Student: Which surface does the antibody cover on this target, an XRE family transcriptional regulator from Nevskiaceae?

Tutor: Mainly a short loop and the helices on either side of it, where acidic side chains lie alongside arginine, tyrosine and exposed backbone. The structures here are computed, as is every verdict on binding drawn from their interfaces; nothing is measured.

Student: Here is the target sequence: MRDQHPSIFSVGRAIRARREGMKISQEDFAAEIGLDRAYYSHVERGKYNITLVVLFRIAAGLRCEPSELMPPLTELVELPPPMRSRGRRSKAT

And here is the starting Fv: VH: QVQLVQSGAEVKKPGASVKVSCKASGYTFTGLVIHWVRQAPGQRLEWMGWIYAGDGDTKYSQKFQGRVTITRDTSASTAYMELSSLRSEDTAVYYCAGYPVEDGGLRVFDYWGQGTLVTVSS VL: DIQMTQSPSTLSASVGDRVTITCRASQSIGLILAWYQQKPGKAPKLLIYDASTLQSGVPSRFSGSGSGTEFTLTISSLQPDDFATYYCQQFRGKYFTFGQGTKVEIK

Folding the sequences together gives this model.
Amino acid sequence: MRDQHPSIFSVGRAIRARREGMKISQEDFAAEIGLDRAYYSHVERGKYNITLVVLFRIAAGLRCEPSELMPPLTELVELPPPMRSRGRRSKAT
Amino acid sequence: QVQLVQSGAEVKKPGASVKVSCKASGYTFTGLVIHWVRQAPGQRLEWMGWIYAGDGDTKYSQKFQGRVTITRDTSASTAYMELSSLRSEDTAVYYCAGYPVEDGGLRVFDYWGQGTLVTVSS
Amino acid sequence: DIQMTQSPSTLSASVGDRVTITCRASQSIGLILAWYQQKPGKAPKLLIYDASTLQSGVPSRFSGSGSGTEFTLTISSLQPDDFATYYCQQFRGKYFTFGQGTKVEIK
């Protein structure tokens, strides 16, 4: 399922706003934290339901608390159930 | 499972160009980032550049800027690396390597081609 | 560019030995480091990313540690399959650099 919950877009926008406040491009910021530029661009645009580990990596690079990237409680909406398109599905253990 | 299969070995004279292909299978090609890395005999791995197959965007290492061109053909699920003005020190095994963009977003090389030996001799 | 220096260049060891390889970066790279194994005639294989996270399918005898400028790869009990050359690689910033490699040979 590729449907986007509004909270995903909210997180993406918060990330973008903080990076823009740092006056650093998407390409340079993504590189600084070891993330692919195309992947990072999609994160800012709410295209991906990212993992907490990715969120923590971005927050560390932004030098902010991860909680500062979250929507406030009053903006949270009920999410659809998670789908099977998770993580490293191309690598079996 | 991403598989990367490269074209065969090449022998070239100094001043010529070489174009190595890297055909991807087992994943949507336009979701891949493909890097090129070379290894001269007995030497360390040396990064040359990358291409995002989705939009064709590229980045080249400073050392190879001006001599390397990385392209892709989405209909063939194939990336190419062309190195011009070859010298004897360009003799090396050339690897393509990469990762799916969606697979965690880290720029680490999960998948590697088998390598292509390029020999430059007069 | 961020320079990566490995030590030792060559290491002789026996099956069952604990092996430790060091990688130093010329400037801080945080945890943005990967380790690769390469056997003669073969492409490198990713072992560890983000300094300490094992790639899927890599045996648990491999471990990584470190941050900033100093990193280690440890093989807790060397097996015959582990005789190979090991490379660290930084993936921070616009450019990627590898260490010169550490060849692990049978004693």
């Amino acid at each position: 399922m590729r449907d986007q919950h509004p909270s995903i877009f909210s997180v993406g926008r918060a990330i973008r706003a903080r990076r823009e406040g740092m006056k650093i491009s998407q390409e340079d910021f993504a590189a600084e934290i070891g993330l692919d530029r195309a992947y990072y661009s999609h994160v800012e645009r709410g295209k991906y339901n990212i993992t907490l580990v990715v969120l923590f990596r971005i927050a560390a690079g932004l030098r902010c608390e991860p909680s500062e990237l979250m929507p406030p409680l009053t903006e949270l909406v009920e999410l659809p159930p998670p789908m099977r398109s998770r993580g490293r599905r191309s690598k079996a253990t | 499972q991403v598989q990367l299969v490269q074209s065969g070995a090449e022998v070239k004279k100094p001043g010529a160009s070489v174009k190595v292909s890297c055909k991807a299978s087992g994943y949507t090609f336009t979701g891949l980032v493909i890097h090129w890395v070379r290894q001269a005999p007995g030497q360390r791995l040396e990064w040359m550049g990358w291409i995002y197959a989705g939009d064709g965007d590229t980045k080249y290492s400073q050392k190879f800027q001006g001599r390397v061109t990385i392209t892709r053909d989405t209909s063939a699920s194939t990336a190419y690396m062309e190195l011009s003005s070859l010298r004897s020190e360009d003799t090396a095994v050339y690897y393509c390597a990469g990762y799916p963009v969606e697979d965690g977003g880290l720029r680490v090389f999960d998948y590697w081609g088998q390598g292509t030996l390029v020999t430059v001799s007069s | 560019d961020i320079q990566m220096t490995q030590s030792p260049s060559t290491l002789s060891a026996s099956v069952g030995d604990r092996v430790t390889i060091t990688c130093r970066a010329s400037q801080s790279i945080g945890l943005i480091l990967a380790w690769y194994q390469q056997k003669p005639g073969k492409a490198p294989k990713l072992l560890i990313y983000d300094a300490s996270t094992l790639q899927s399918g890599v045996p648990s005898r491999f471990s990584g540690s470190g941050s900033g400028t100093e990193f280690t790869l440890t093989i807790s009990s060397l097996q015959p399959d582990d005789f190979a050359t090991y490379y660290c690689q930084q993936f921070r910033g616009k450019y990627f650099t590898f260490g010169q490699g550490t060849k692990v040979e049978i004693k």

Numbering runs sequentially along each chain, without an antibody scheme. How do the two fit together?

Tutor: Heavy CDR-H3 lies along the target's G34, L35 and D36 loop and reaches its A38, Y39 and Y48. Heavy CDR-H2 meets target E27 and R37, while the light chain covers target D28 and A31 through G34, plus R57. This design is our first template, the one each mutant is built on and compared with until something beats it.

Student: What does heavy D55Y do?

Tutor: It is predicted to bind far worse, so the template stays. Heavy D55, in CDR-H2, forms a salt bridge with target R37, and the tyrosine mutant has no reliable pose. Losing the negative charge, adding a bulky ring, or both could be responsible.

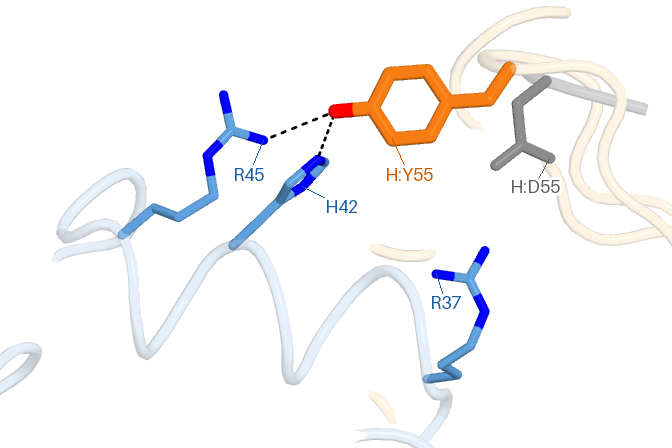
Heavy D55Y near target R37, H42 and R45, with the old side chain gray, the new one orange and target residues blue, as in all the close-ups. Each close-up shows one of several predicted models, with close polar atoms joined by dashes; the text goes by what most predictions agree on, which may be fewer bonds.

Student: And heavy D55K together with heavy G104A?

Tutor: The modelled interface deteriorates sharply, and neither mutation is kept. Heavy G104, in CDR-H3, only grazes target L35, Y39 and V54 in the template, and the mutant cannot be placed with confidence. I suspect the lysine, which brings a positive charge where target R37 had an acidic partner, but the pair does not separate the effects.

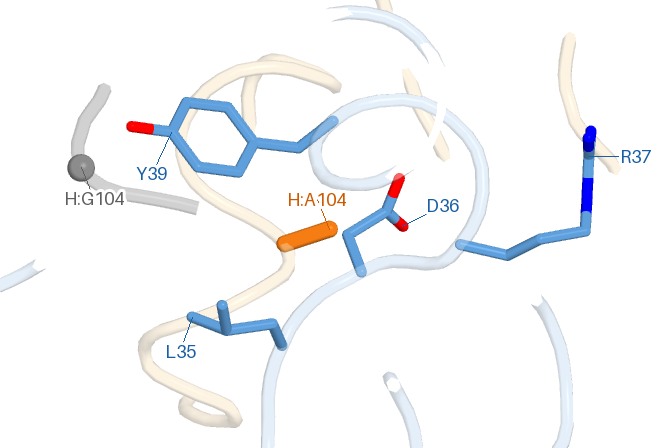
Heavy G104A, with the mutant laid onto the template's pose, beside target L35, D36, R37 and Y39.

Student: How does heavy G31S with heavy R107E fare?

Tutor: That mutant is expected to bind much worse and is set aside. Heavy G31, in CDR-H1, has no stable contact, but heavy R107 is central to CDR-H3. It hydrogen bonds to the backbone of target A31, lies against A31, L35 and D36, and pairs its own backbone with that of G34. No trustworthy pose remains. Glutamate is the likelier culprit, since its side chain cannot donate that hydrogen bond and would put negative charge near target D36.

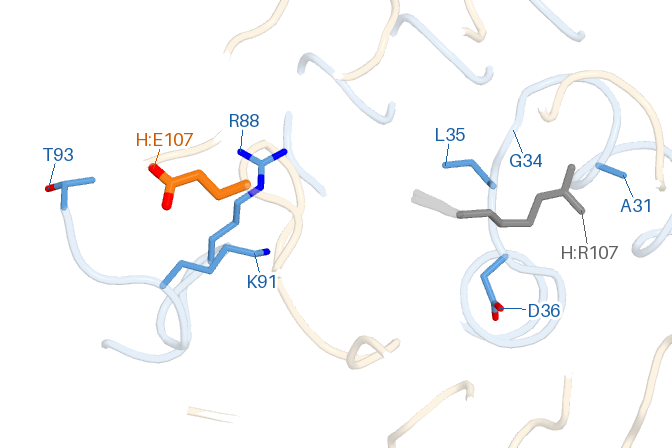
Heavy R107E, with the mutant superposed on the template's pose, among target A31, G34, L35, D36, R88, K91 and T93.

Student: What about heavy G104Q alone?

Tutor: Predicted binding is about the same, and the template is unchanged. Glutamine just brushes target Y39, while the glycine's faint contacts with L35 and V54 disappear. There seems to be room for a side chain here, though this one gains nothing.

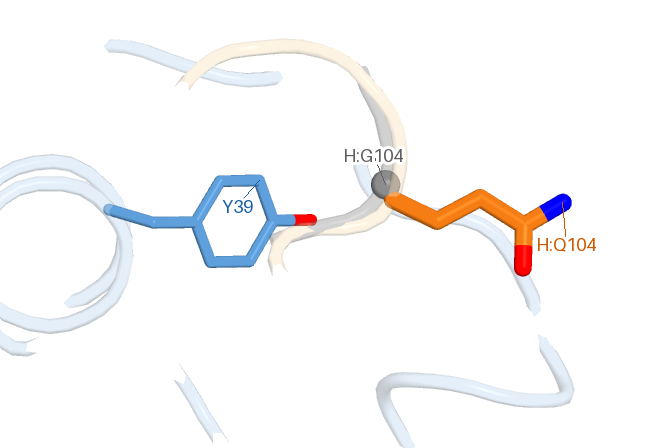
Heavy G104Q beside target Y39.

Student: Suppose we combine heavy D57Y and heavy L106I.

Tutor: The modelled interface improves, and this mutant becomes the template. In CDR-H2, heavy D57 gives up a salt bridge with target R37, but the tyrosine rests against R37 and E27 and hydrogen bonds to E27. Its ring offers a broad face and its hydroxyl suits a carboxylate, while heavy D55 still supplies charge to R37.

In CDR-H3, heavy L106 only skims target G34, L35 and R57, whereas isoleucine settles against R57. Heavy R107 also gains packing with target G34. Either mutation, or both, could account for the gain.

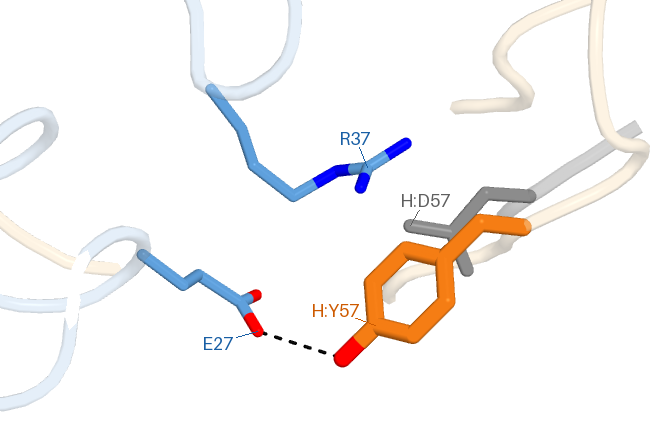
Heavy D57Y with target E27 and R37.

Student: What happens with heavy Y99M plus heavy E102L?

Tutor: Predicted binding falls steeply, so both are dropped. In the template's CDR-H3, heavy Y99 lies against target D36 and hydrogen bonds to it, and heavy E102 leans on target Y48. The mutant's placement is too uncertain to read new contacts. Methionine has no hydroxyl to offer D36, a plausible cost, but the loss of glutamate may matter too.

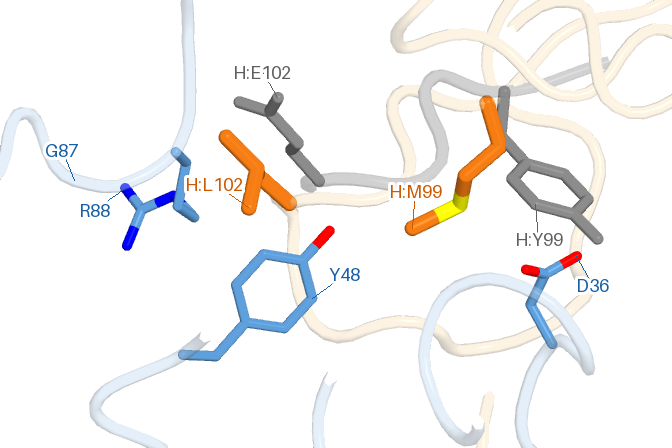
Heavy E102L and Y99M with target D36, Y48, G87 and R88.

Student: And heavy I106Y with light I32A?

Tutor: This pair is predicted to bind far worse, and the template holds. Heavy I106 sits against target R57, and light I32, in CDR-L1, covers target I33 and G34. With no convincing pose for the mutant, I can only infer that tyrosine crowds its site, that alanine leaves a nonpolar patch uncovered, or both.

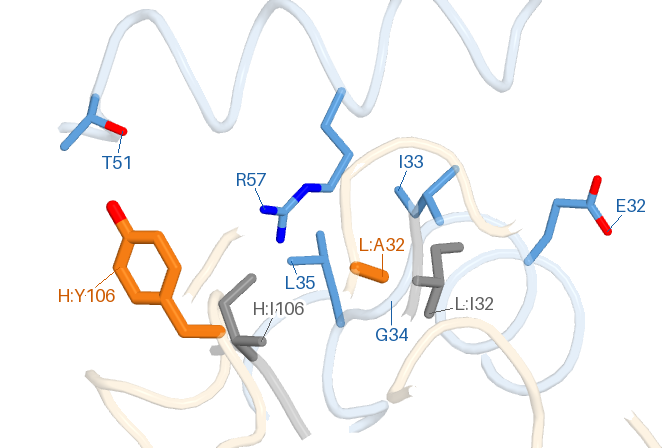
Heavy I106Y and light I32A with target E32, I33, G34, L35, T51 and R57.

Student: What does light I32L do by itself?

Tutor: The modelled interface deteriorates greatly, and the mutation is not adopted. Where isoleucine packs against target I33 and G34, leucine makes only glancing contact with them and with R57.

The heavy chain's contacts shift too. Heavy R107 loses its hydrogen bond and packing with target A31, and the backbone bond to target D36 passes from heavy G105 to G104. New contacts of heavy W50 with target R37 and heavy V101 with target H42 evidently do not compensate. In this template, moving one side-chain branch appears to unsettle the fit of CDR-H3.

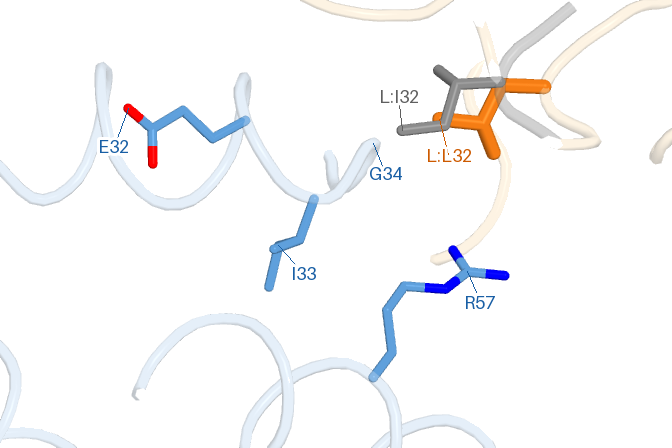
Light I32L with target E32, I33, G34 and R57.

Student: And light I32L combined with heavy D110P?

Tutor: Together they are predicted to bind better, giving us a new template. Light L32 now packs against target I33 and G34, as isoleucine does. Heavy 110, at the base of CDR-H3, has no lasting target contact as either aspartate or proline.

The proline is all that distinguishes this mutant from the previous one, so it makes the difference when leucine is present. The contacts do not show how. It may restrain the loop, and we cannot tell whether leucine adds anything of its own.

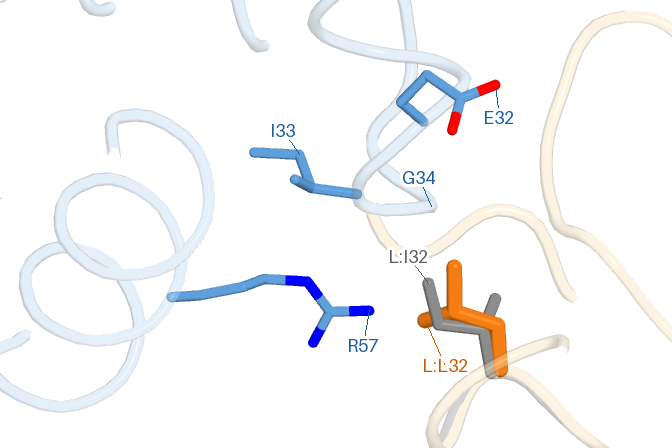
Light I32L, in the mutant also carrying heavy D110P, with target E32, I33, G34 and R57.

Student: What if we revert two positions, with heavy Y57D and light L32I?

Tutor: Expected binding is weaker, so heavy Y57 and light L32 stay. Aspartate restores the salt bridge with target R37 but loses the ring's packing and the hydrogen bond to target E27. Light I32 covers target I33 and G34 just as leucine does. That points toward tyrosine as the more important loss, without isolating it.

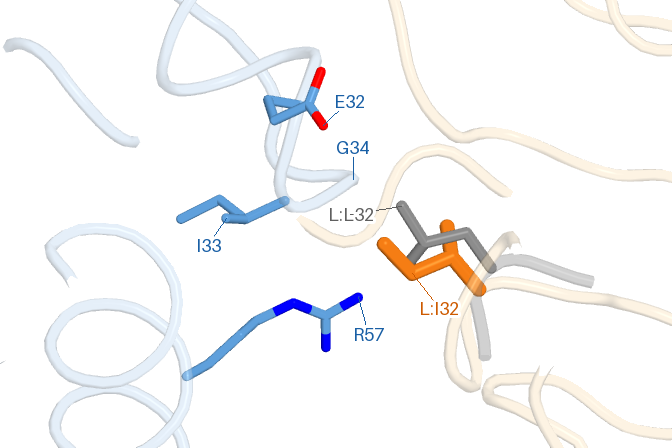
Light L32I with target E32, I33, G34 and R57.

Student: How about light G30L?

Tutor: The modelled interface is essentially unchanged, and we keep the glycine. Light G30, in CDR-L1, makes no consistent contact, and leucine only grazes target E32. A nonpolar side chain probably has little to gain beside that charged residue.

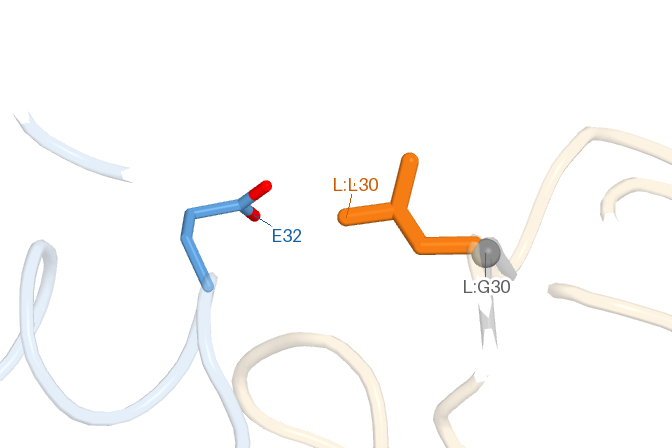
Light G30L beside target E32.

Student: What comes of heavy D55E with heavy G104T?

Tutor: The mutant is predicted to bind much worse and is not carried forward. Heavy E55 keeps the negative charge, yet the salt bridge with target R37 dwindles to a faint touch. Heavy T104 brushes target Y39 and loses the glycine's slight contact with L35. Packing gained between heavy I106 and target R57 does not rescue it.

Since glutamine is tolerated at heavy 104 in an earlier template, I lean toward glutamate's extra length spoiling the salt bridge. Threonine's branched shape could also strain the loop.

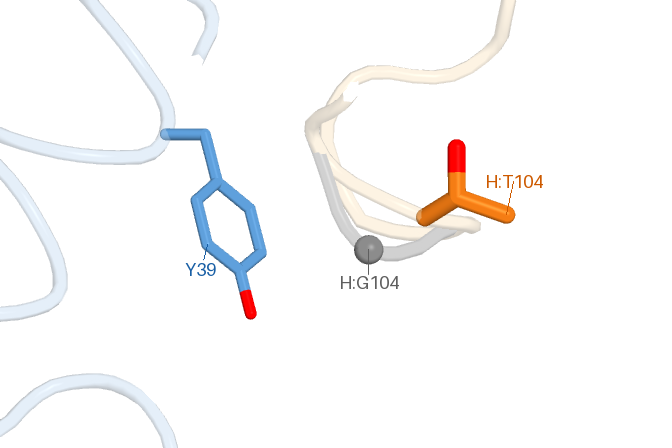
Heavy G104T beside target Y39.

Student: And heavy Y57S with heavy V101I?

Tutor: Here the modelled interface deteriorates, leaving the template in place. Serine hydrogen bonds to target R37, but lacks the tyrosine's packing and its link to target E27. In CDR-H3, heavy V101 rests on target A38 and Y39, while the larger isoleucine keeps only Y39. Heavy I106 again gains packing with target R57, but both mutated positions give up contacts, and either could explain the decline.

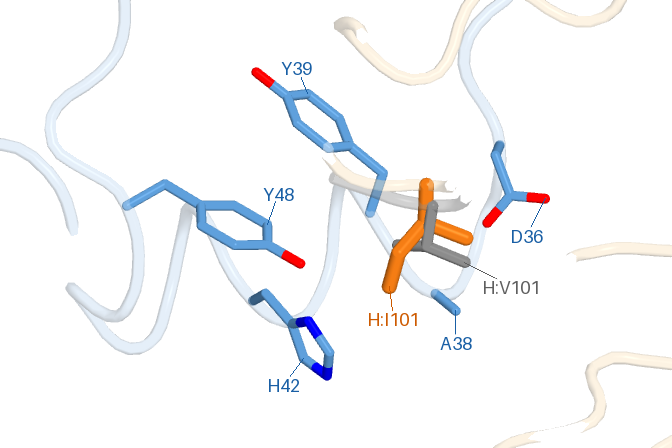
Heavy V101I with target D36, A38, Y39, H42 and Y48.

Student: What does heavy V33T do?

Tutor: It is predicted to bind better and becomes the template. Heavy V33, in CDR-H1, hardly reaches target D36, whereas threonine hydrogen bonds to it. Swapping a methyl for a hydroxyl preserves the shape while giving the carboxylate another donor alongside heavy Y99. This mutation comes alone, so the credit belongs to it.

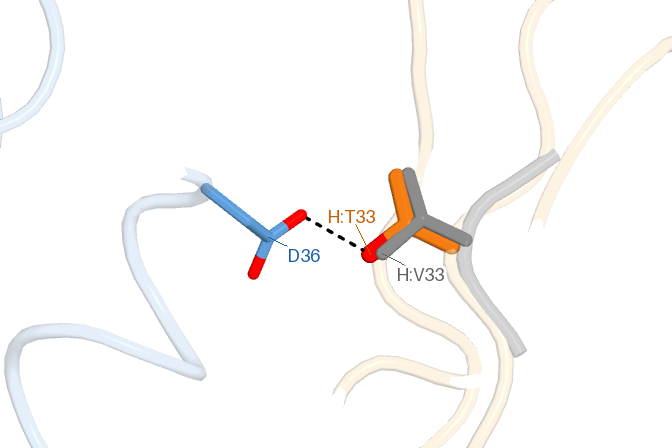
Heavy V33T with target D36.

Student: And heavy V101T with heavy G104K?

Tutor: That combination is expected to bind worse, and neither is retained. Heavy T101 lies against target D36, without a hydrogen bond, and gives up the valine's packing with A38 and Y39. Heavy K104 merely brushes target Y39. A hydroxyl probably suits this nonpolar contact poorly, although the lysine may share the blame.

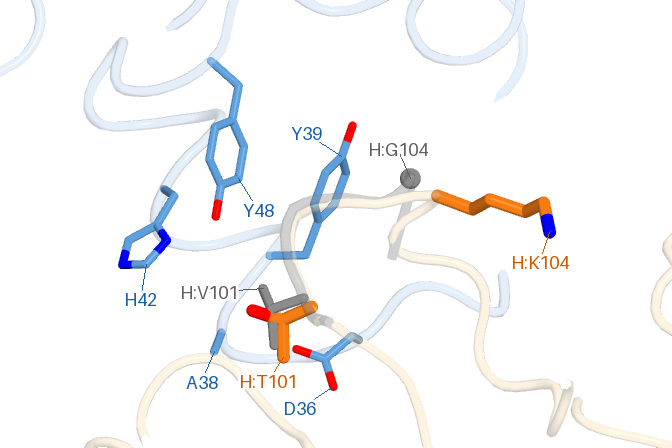
Heavy V101T and G104K with target D36, A38, Y39, H42 and Y48.

Student: Which design comes out best overall?

Tutor: The template carrying heavy V33T, D57Y, L106I and D110P with light I32L. It is predicted to bind far better than the start, with a confidently modelled interface, though whether it really binds is unknown.

Its sequence is: VH: QVQLVQSGAEVKKPGASVKVSCKASGYTFTGLTIHWVRQAPGQRLEWMGWIYAGDGYTKYSQKFQGRVTITRDTSASTAYMELSSLRSEDTAVYYCAGYPVEDGGIRVFPYWGQGTLVTVSS VL: DIQMTQSPSTLSASVGDRVTITCRASQSIGLLLAWYQQKPGKAPKLLIYDASTLQSGVPSRFSGSGSGTEFTLTISSLQPDDFATYYCQQFRGKYFTFGQGTKVEIK

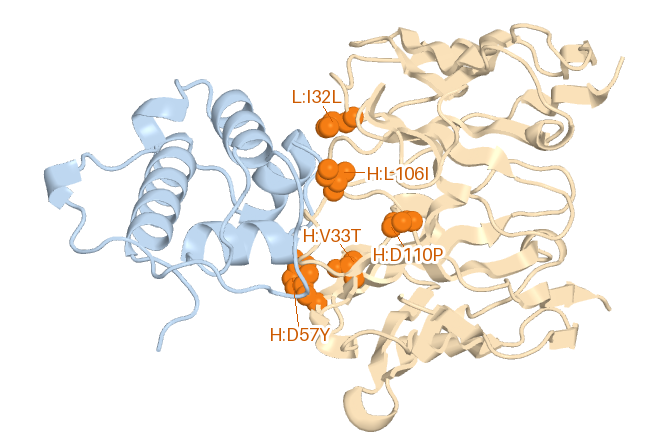
The whole final complex, with the target pale blue, the binder pale orange and side chains that differ from the start shown as orange spheres.

Student: So what does this target want from a binder?

Tutor: The predictions favor hydroxyl donors for target D36, supplied by heavy T33 and Y99, with heavy G105 and R107 bonding to the backbone around that loop. For target R37 and E27, they favor a short acid at heavy 55 and tyrosine at heavy 57, supported by heavy W50 and K59. Light D50 and R92 provide opposite charges for target R57 and E32.

Nonpolar contacts seem to need a close fit: valine at heavy 101 for target A38 and Y39, and an aliphatic side chain at light 32 for target I33 and G34. Leucine there is favored only in company with heavy P110.

Glutamine at heavy 104 and leucine at light 30 bring no predicted gain. Avoid replacing heavy D55, even with glutamate, and be wary of reversing the charge of heavy R107, removing the hydroxyl of heavy Y99, enlarging heavy 106 or shrinking heavy 57 or light 32. Most of those warnings come from paired mutations, so they are less certain than the predicted cost of heavy D55Y or the predicted benefit of heavy V33T.